An arginine, long and positively charged, sits on a helix in the site this antibody Fv is modelled against, with loops and other helices around it. The target is a TNase-like domain-containing protein from Sphingosinicella microcystinivorans, possibly just one domain of it. Every structure and outcome here comes from computation, not from measurement.

Target sequence: MFAAALILSCIAPSVHDGDSLRCQGERVRLVGIDAPEMADSPRCKDGRRARSDCHEGRAVTSRDLLRSLTRGEVRCTVTGRDTYGRVLARCVSDGVDLNKAMLRAGMARRYR

Starting Fv: VH: DVQLQESGPSLVKPSQTLSLTCSVTGDSIEYFVGSWIRKFPGNRLEYMGYVYIRDITNYNPSLKSRISITRDTSKNQYYLDLNSVTTEDTATYYCANIFLDYWGQGTLVTVSA VL: DIVLTQSPATLSVTPGNSVSLSCRASQSISYDLHWYQQKSHESPRLLIKAASERVSGIPSRFSGSGSGTDFTLSINSVETEDFGMYFCQQYYSYPPTFGGGTKLEIK

Predicted starting complex, target first:
């Protein structure tokens, strides 16, 4: 086995919701968690998400907390890609595991 | 199961600082977002603010920097300080998680000369 | 701040009858309206989240409906343990705010 881990690193990445950020030009999804969706997201506008998953206030709170956690360097260890080209990753900022921090804060739920 | 318990003085004099503790058992507060809410006489509820890791805070603007919410992971506690209290701050104070799914038992604080 | 107005302030009901409690928001809050029960000497207990999603362990006689500005909590066949205060709460816009409450009491 000769695979090396793919690591993306960036400073103060763009954060669009509580489980997504943009790093080195890649759309990154925090693997294993699912944050509330912004009301204007395509998934909420097209009716494919349950109403309970489209909470504007909870989505904004979740996004803003992830933004607060990512004001410095963020390092993302890639675990895969989804069918839409988003990088699936586990990310760390200042020693904080972002996937765990968002889940444990109640800002996201486990995603199977 | 996570449990929350408020503690602190039941009587505070006007102009003093009201200081309360939320003690958390059943899990570490390392990744816990701790909130404070108060219920005034007459059943009006007011969300006061929250604290998270690296002392990330967000306070209700109505409290105009009188409020400070802090945490001590080593004691598994977070704290409320409310400065310059008046009789209008008499209320039952609760601690809770960020989206108010579960609450402590509450503690009545009376502000009286 | 978003103002939530609950009506009626007091609702007297004979056990076994059904009731509806109203919550109106000062602006649209989509579905971001949550219902709590608080009995004497207890802390608030979340019943319904996101207007209509019953929390696990809450009896099926509790249901919520509405969106935008008008929301309703319904209790089918009120039981004696249901008497107490009911609050609606929004988390659409910071800060979260609460309604003034409806007291459900025995007739």
């Amino acid at each position: 086995m000769f695979a090396a881990a793919l690591i993306l690193s960036c400073i103060a990445p763009s954060v669009h919701d509580g489980d997504s950020l943009r790093c080195q030009g890649e759309r990154v999804r925090l693997v294993g968690i699912d944050a509330p969706e912004m009301a204007d997201s395509p998934r909420c506008k097209d009716g494919r998400r349950a109403r309970s998953d489209c909470h504007e206030g909870r989505a904004v709170t979740s996004r803003d907390l992830l933004r607060s956690l990512t004001r410095g360097e963020v390092r993302c260890t890639v675990t895969g890609r989804d069918t839409y080209g988003r990088v699936l990753a586990r990310c760390v900022s200042d020693g904080v595991d972002l996937n765990k921090a968002m889940l444990r804060a109640g800002m996201a739920r486990r995603y199977r | 199961d996570v449990q929350l318990q408020e503690s602190g003085p039941s009587l505070v004099k006007p102009s003093q600082t009201l200081s309360l503790t939320c003690s958390v058992t059943g899990d570490s507060i390392e990744y816990f977002v701790g909130s404070w809410i108060r219920k005034f006489p007459g059943n009006r509820l007011e969300y006061m603010g929250y604290v998270y890791i690296r002392d990330i805070t967000n306070y209700n603007p109505s409290l105009k920097s009188r409020i400070s919410i802090t945490r001590d992971t080593s004691k598994n506690q977070y704290y409320l300080d409310l400065n310059s209290v008046t009789t209008e701050d008499t209320a039952t104070y609760y601690c809770a998680n960020i989206f108010l799914d579960y609450w402590g038992q509450g503690t009545l604080v009376t502000v009286s000369a | 701040d978003i103002v939530l107005t609950q009506s009626p302030a007091t609702l007297s009901v004979t056990p076994g009858n059904s009731v509806s409690l109203s919550c109106r928001a000062s602006q649209s809050i989509s579905y971001d309206l949550h219902w709590y029960q608080q009995k004497s000497h207890e802390s608030p207990r979340l019943l319904i989240k996101a207007a209509s999603e019953r929390v696990s362990g809450i009896p099926s006689r509790f249901s919520g409906s509405g969106s935008g500005t008008d929301f309703t909590l319904s209790i089918n066949s009120v039981e004696t343990e249901d008497f107490g205060m009911y609050f609606c709460q929004q988390y659409y816009s910071y800060p979260p705010t609460f309604g003034g409450g409806t007291k459900l009491e025995i007739k």

Binder residues carry H: for the heavy chain or L: for the light, while target residues, such as that arginine, R58, have no prefix. Numbering runs sequentially along each chain rather than by an antibody scheme. Each variant is built on and compared with the working design, the best so far.

Problem. How does the starting design respond to H:D55G/L:Y31N?

Solution. The calculation disfavors it. Position H:55 makes no steady contact as either residue. In CDR-L1, the tyrosine lies against R51, whereas the shorter asparagine only grazes H55, and L:S52 loses its hydrogen bond to R51. Weaker contact with that arginine is the likely cost.

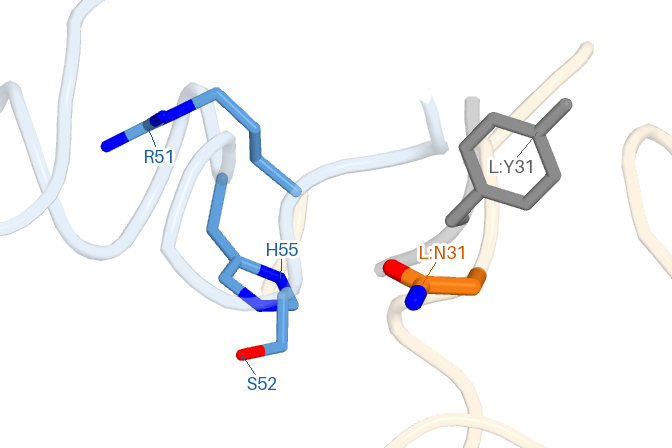
L:Y31N near R51, S52 and H55, with the old side chain gray, the new one orange and target residues blue. Each close-up shows one of several predicted models, with close polar atoms joined by dashes; the text goes by what most predictions agree on, which may be fewer bonds.

Problem. What follows from H:Y50A/L:E53Y?

Solution. This pair is strongly disfavored, and no reliable pose emerges. H:Y50 only brushes L65 in the working design, but L:E53 in CDR-L2 hydrogen-bonds to S52 and its backbone. A bulky ring may suit that polar spot poorly, or alanine may leave a gap under CDR-H2.

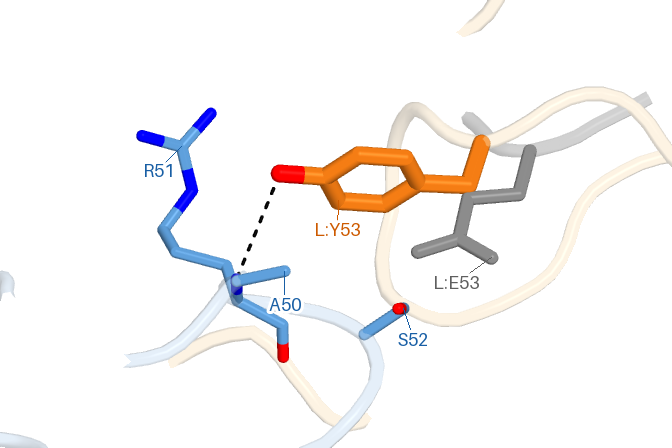
L:E53Y beside A50, R51 and S52.

Problem. Where does L:D32W/L:Y91Q/L:Y92H leave the design?

Solution. It is disfavored. Tryptophan rests on H55 and R58 but gives up the aspartate's hydrogen bond to the G57 backbone. In CDR-L3, histidine loses the tyrosine's packing on E56, and position L:91 remains marginal. The salt bridge from H:D27 to R104 and other contacts also vanish, so the new packing apparently fails to cover the losses.

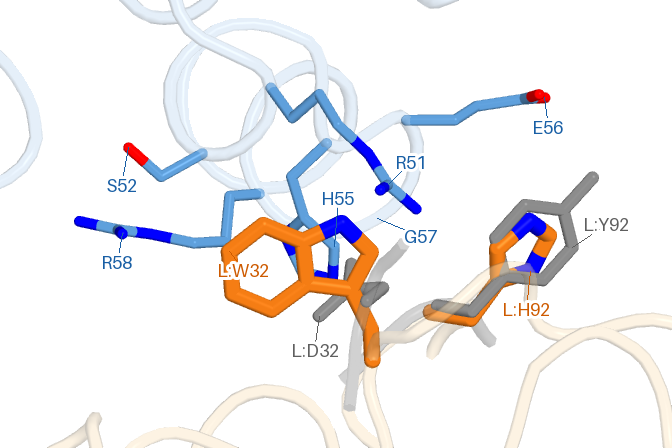
L:D32W and L:Y92H among R51, H55, E56, G57 and R58.

Problem. And H:Y31Q/L:E53T?

Solution. The calculation disfavors this variant, and the pose shifts. H:Y31 in CDR-H1 spreads across K100, A101 and R104; glutamine keeps only A101 and the backbone hydrogen bond to A105. Threonine drops the glutamate's bonds to S52, and light-chain contacts with R51 disappear too. Both ends of the interface seem to loosen.

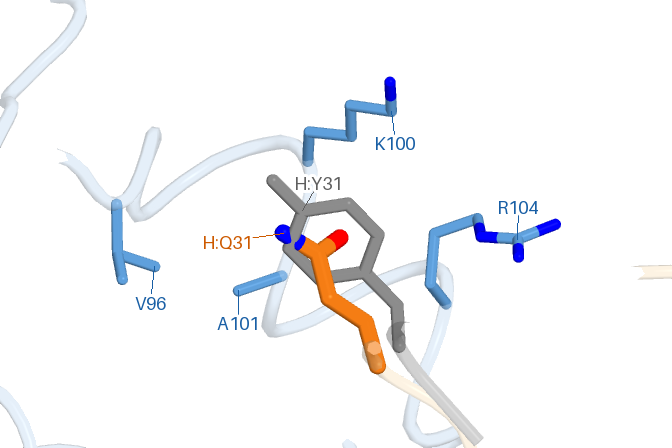
H:Y31Q facing V96, K100, A101 and R104.

Problem. What do two aspartates, H:Y31D/H:I98D, do?

Solution. They are heavily disfavored, leaving the Fv without a dependable placement. Acid near K100 and R104 may look attractive, but the tyrosine packs against those residues, and H:I98 in CDR-H3 packs against nonpolar M107. Replacing such surfaces with small charged groups is probably costly.

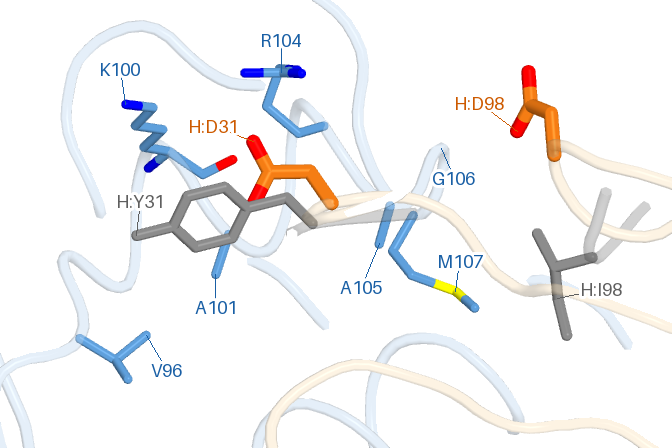
H:Y31D and H:I98D, laid onto the earlier pose, near K100, R104 and M107.

Problem. How does H:Y52D/H:I98V/L:Y31H compare?

Solution. The calculation favors it, and all three mutations enter the working design. In CDR-H2, aspartate keeps L65 and hydrogen-bonds to S68, giving up the tyrosine's contacts with L69, A101 and A105. Valine still meets M107, while histidine only skims R51 and H55. Neighbors readjust: H:V33 moves from A105 to M107, H:Y50 reaches T61, and H:I53 trades V96 for L65. The gain may lie in this resettling, and no single mutation can claim it.

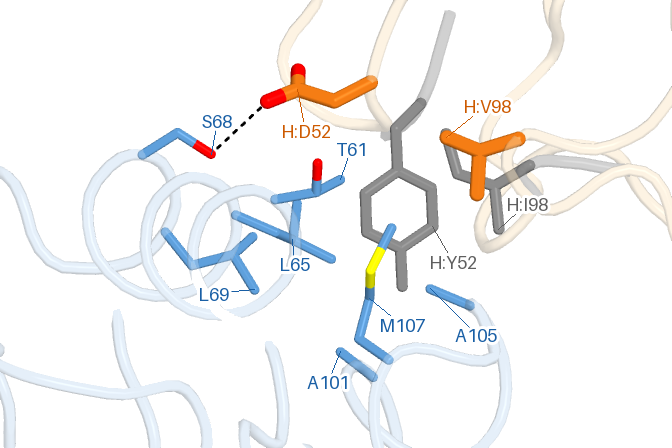
H:Y52D and H:I98V with T61, L65, S68, L69 and M107.

Problem. What is the effect of H:D27V/L:D32E?

Solution. It is disfavored by a wide margin. Valine cannot replace the H:D27 salt bridge to R104. L:D32 by now forms a salt bridge with R58; the longer glutamate keeps H55 but bonds to the E56 backbone instead, and L:H34 and L:Y91 lose contacts with R58 as well. This suggests that an acid's reach matters along with its charge, though the R104 loss may contribute.

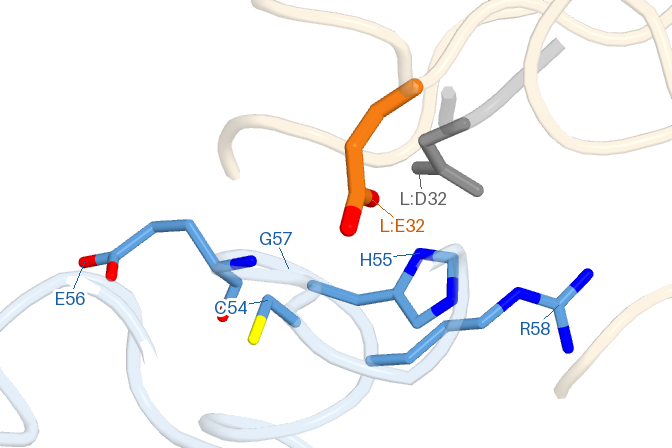
L:D32E beside H55, E56, G57 and R58.

Problem. How does a swap of rings, H:Y31W/L:Y91H, fare?

Solution. The calculation strongly disfavors it. Tryptophan retains A101 and R104 and adds V96, but loses the backbone hydrogen bond to A105. Histidine reproduces the tyrosine's contacts with G57, R58 and T61. These modest differences do not explain so large a drop.

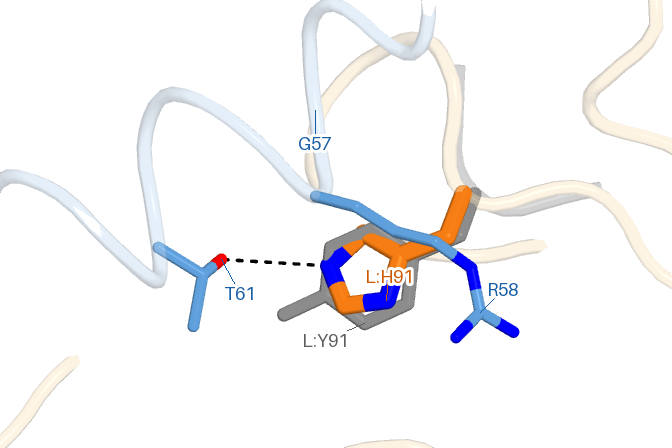
L:Y91H against G57, R58 and T61.

Problem. What happens with H:Y31A/H:Y50R/L:E53Q?

Solution. The variant is sharply disfavored, and its pose is uncertain. Alanine removes the ring that covers A101 and R104, arginine brings charge where H:Y50 rests on T61, and glutamine neutralizes the side chain bonded to S52. Any of these could be responsible.

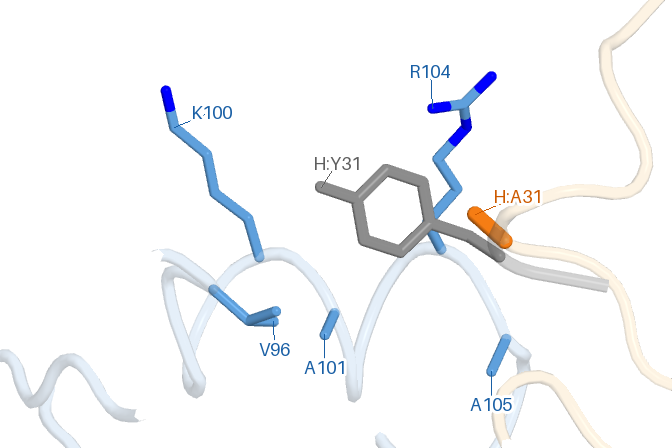
H:Y31A near V96, K100, A101, R104 and A105.

Problem. What comes of H:R54K/L:H34G?

Solution. This pair is strongly disfavored, with no trustworthy complex predicted. H:R54 in CDR-H2 packs along S68 and L69, hydrogen-bonds to the S68 backbone and pairs with D94. Lysine keeps the charge but lacks arginine's broad hydrogen-bonding head. Glycine, meanwhile, removes the histidine that bonds to and lies against R58, so two anchors may be weakened together.

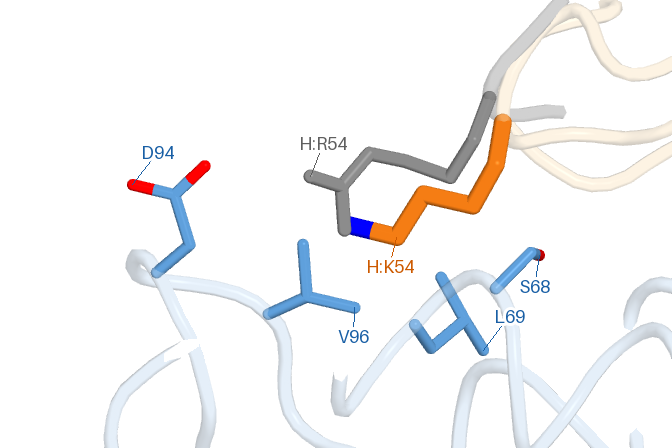
H:R54K, laid onto the earlier pose, with S68, L69, D94 and V96.

Problem. How is H:R54S/L:Y91W judged?

Solution. It is disfavored. Serine touches S68 but loses L69 and the D94 salt bridge. Tryptophan keeps G57 while letting go of R58 and T61, and L:D32 no longer pairs with R58. The broken charge pairs offer a plausible explanation.

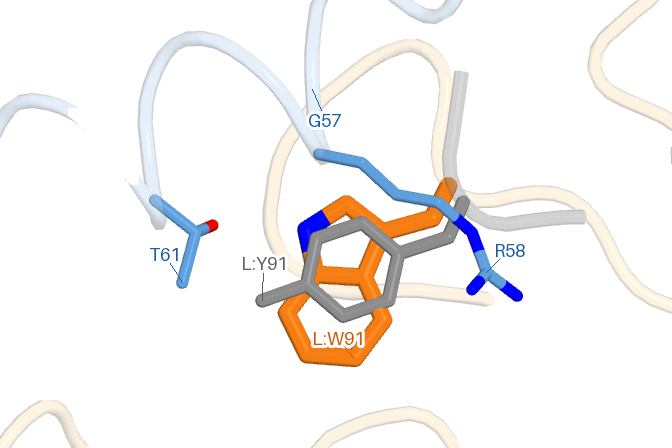
L:Y91W beside G57, R58 and T61.

Problem. What about H:Y50R/H:F99Y?

Solution. The calculation weighs heavily against it and settles on no credible pose. H:F99 in CDR-H3 nestles among R58, T61, G106 and M107, where an added hydroxyl may not fit. However, H:Y50R, which replaces the ring on T61, also appears in an earlier strongly disfavored variant, so the tyrosine cannot be singled out.

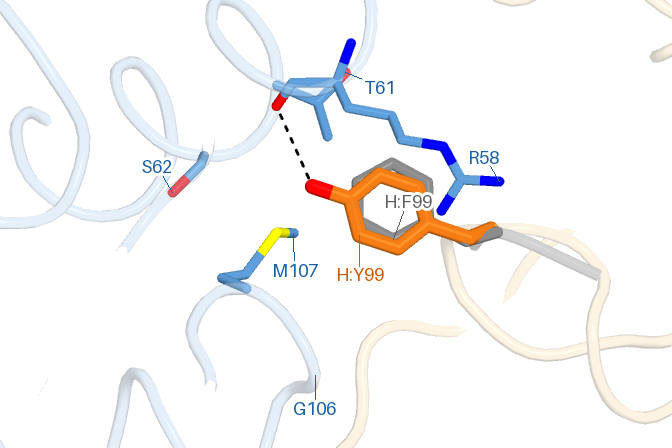
H:F99Y among R58, T61, S62, G106 and M107.

Problem. What does H:F99D/L:H31G bring?

Solution. It is strongly disfavored, again without a reliable pose. L:H31 makes only glancing contact with R51 and H55, so suspicion falls more on H:F99D. Aspartate could in principle pair with R58, but it cannot supply the ring's nonpolar surface against T61 and M107.

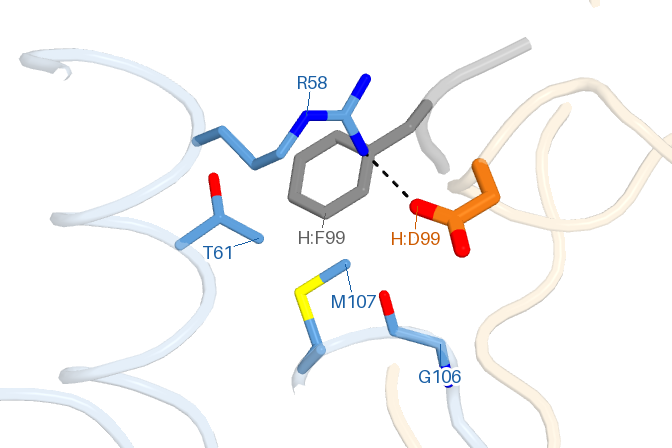
H:F99D near R58, T61, G106 and M107.

Problem. How does the design take L:S30W/L:Y91D?

Solution. The calculation favors the pair, and both mutations are carried forward. In CDR-L1, serine hardly reaches C54, whereas tryptophan spreads over M38, A39, C44, C54 and H55. Aspartate gives up the tyrosine's packing and its bonds to R58 and T61, but keeps the backbone bond to G57 and hydrogen-bonds to H55. L:H31 now engages C54, though H:Y50 and H:R54 lose some contacts. Covering a largely nonpolar patch probably helps, but neither mutation is tested alone.

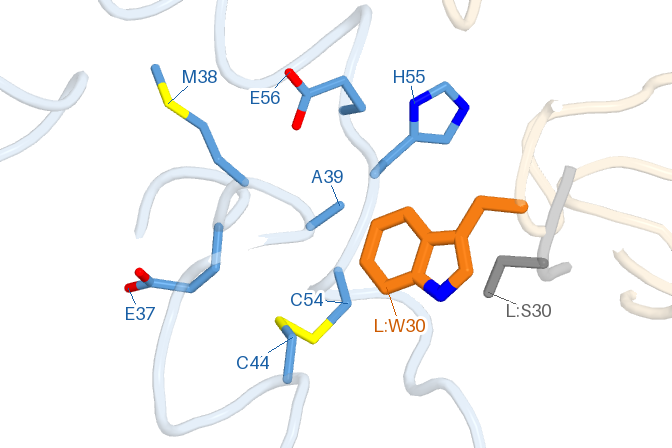
L:S30W with M38, A39, C44, C54 and H55.

Problem. What results from H:Y31T/L:W30Y?

Solution. This variant is disfavored by a large margin. Tyrosine at L:30 holds none of tryptophan's contacts steadily, suggesting that the patch needs the larger double ring. Threonine at H:31 keeps R104 and makes a backbone bond to A105, but leaves K100 and A101. Both changes shrink the packed surface.

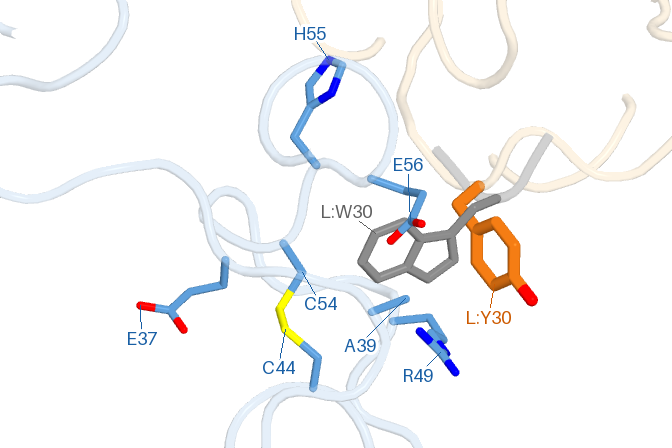
L:W30Y near A39, C44, C54 and H55.

Problem. How does H:D52F/H:D55G turn out?

Solution. It is favored by the calculation and becomes the working design. Phenylalanine trades the hydrogen bond to S68 for packing across L65, L69 and A105, much like the original tyrosine. H:V33 returns to A105, H:I53 returns to V96, and H:Y50 meets L65. Position H:55 still makes no steady contact, so the nonpolar ring is the likelier contributor, although glycine could affect the loop's shape. The earlier gain with aspartate may therefore owe more to its companion mutations.

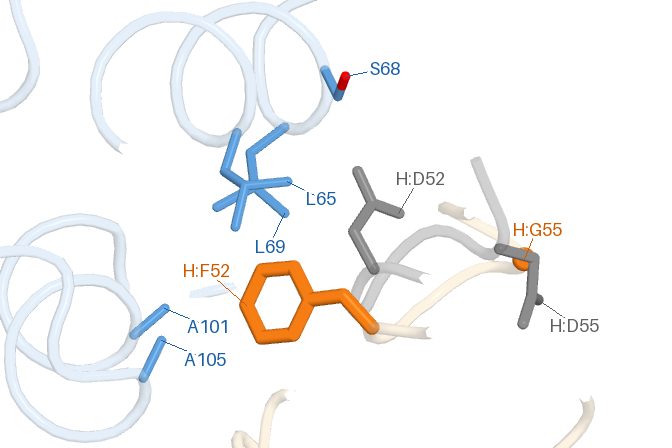
H:D52F against L65, S68, L69, A101 and A105.

That variant is the best overall, far more favored than the start and with a confidently predicted interface. Relative to the start, it carries H:Y52F/H:D55G/H:I98V/L:S30W/L:Y31H/L:Y91D.

Final Fv: VH: DVQLQESGPSLVKPSQTLSLTCSVTGDSIEYFVGSWIRKFPGNRLEYMGYVFIRGITNYNPSLKSRISITRDTSKNQYYLDLNSVTTEDTATYYCANVFLDYWGQGTLVTVSA VL: DIVLTQSPATLSVTPGNSVSLSCRASQSIWHDLHWYQQKSHESPRLLIKAASERVSGIPSRFSGSGSGTDFTLSINSVETEDFGMYFCQQDYSYPPTFGGGTKLEIK

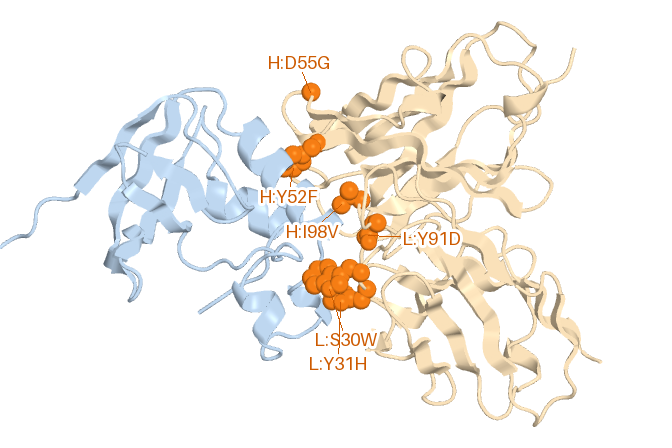
The final complex, with the target pale blue, the binder pale orange and side chains that differ from the start as orange spheres.

The predictions favor a binder that covers the target's nonpolar patches with well-matched rings: tryptophan at L:30 over M38, A39, C44 and C54; phenylalanine at H:52 on L65, L69 and A105; phenylalanine at H:99 among R58, T61 and M107; and tyrosine at H:31 along K100, A101 and R104.

Around these, they favor complementary polar groups. In the final model, H:D27 pairs with R104, H:R54 with D94 and L:D91 with R58. L:H34 also hydrogen-bonds to R58, while L:D32 bonds to the backbone of E56 and G57, and L:H31 and L:E53 engage the stretch around R51.

The changes to avoid, by these predictions, are replacing H:Y31 or H:F99, shrinking L:W30, putting arginine at H:50, and disturbing the charge pairs or L:E53, even with similar residues. Since every variant combines mutations, these preferences are inferences from grouped changes.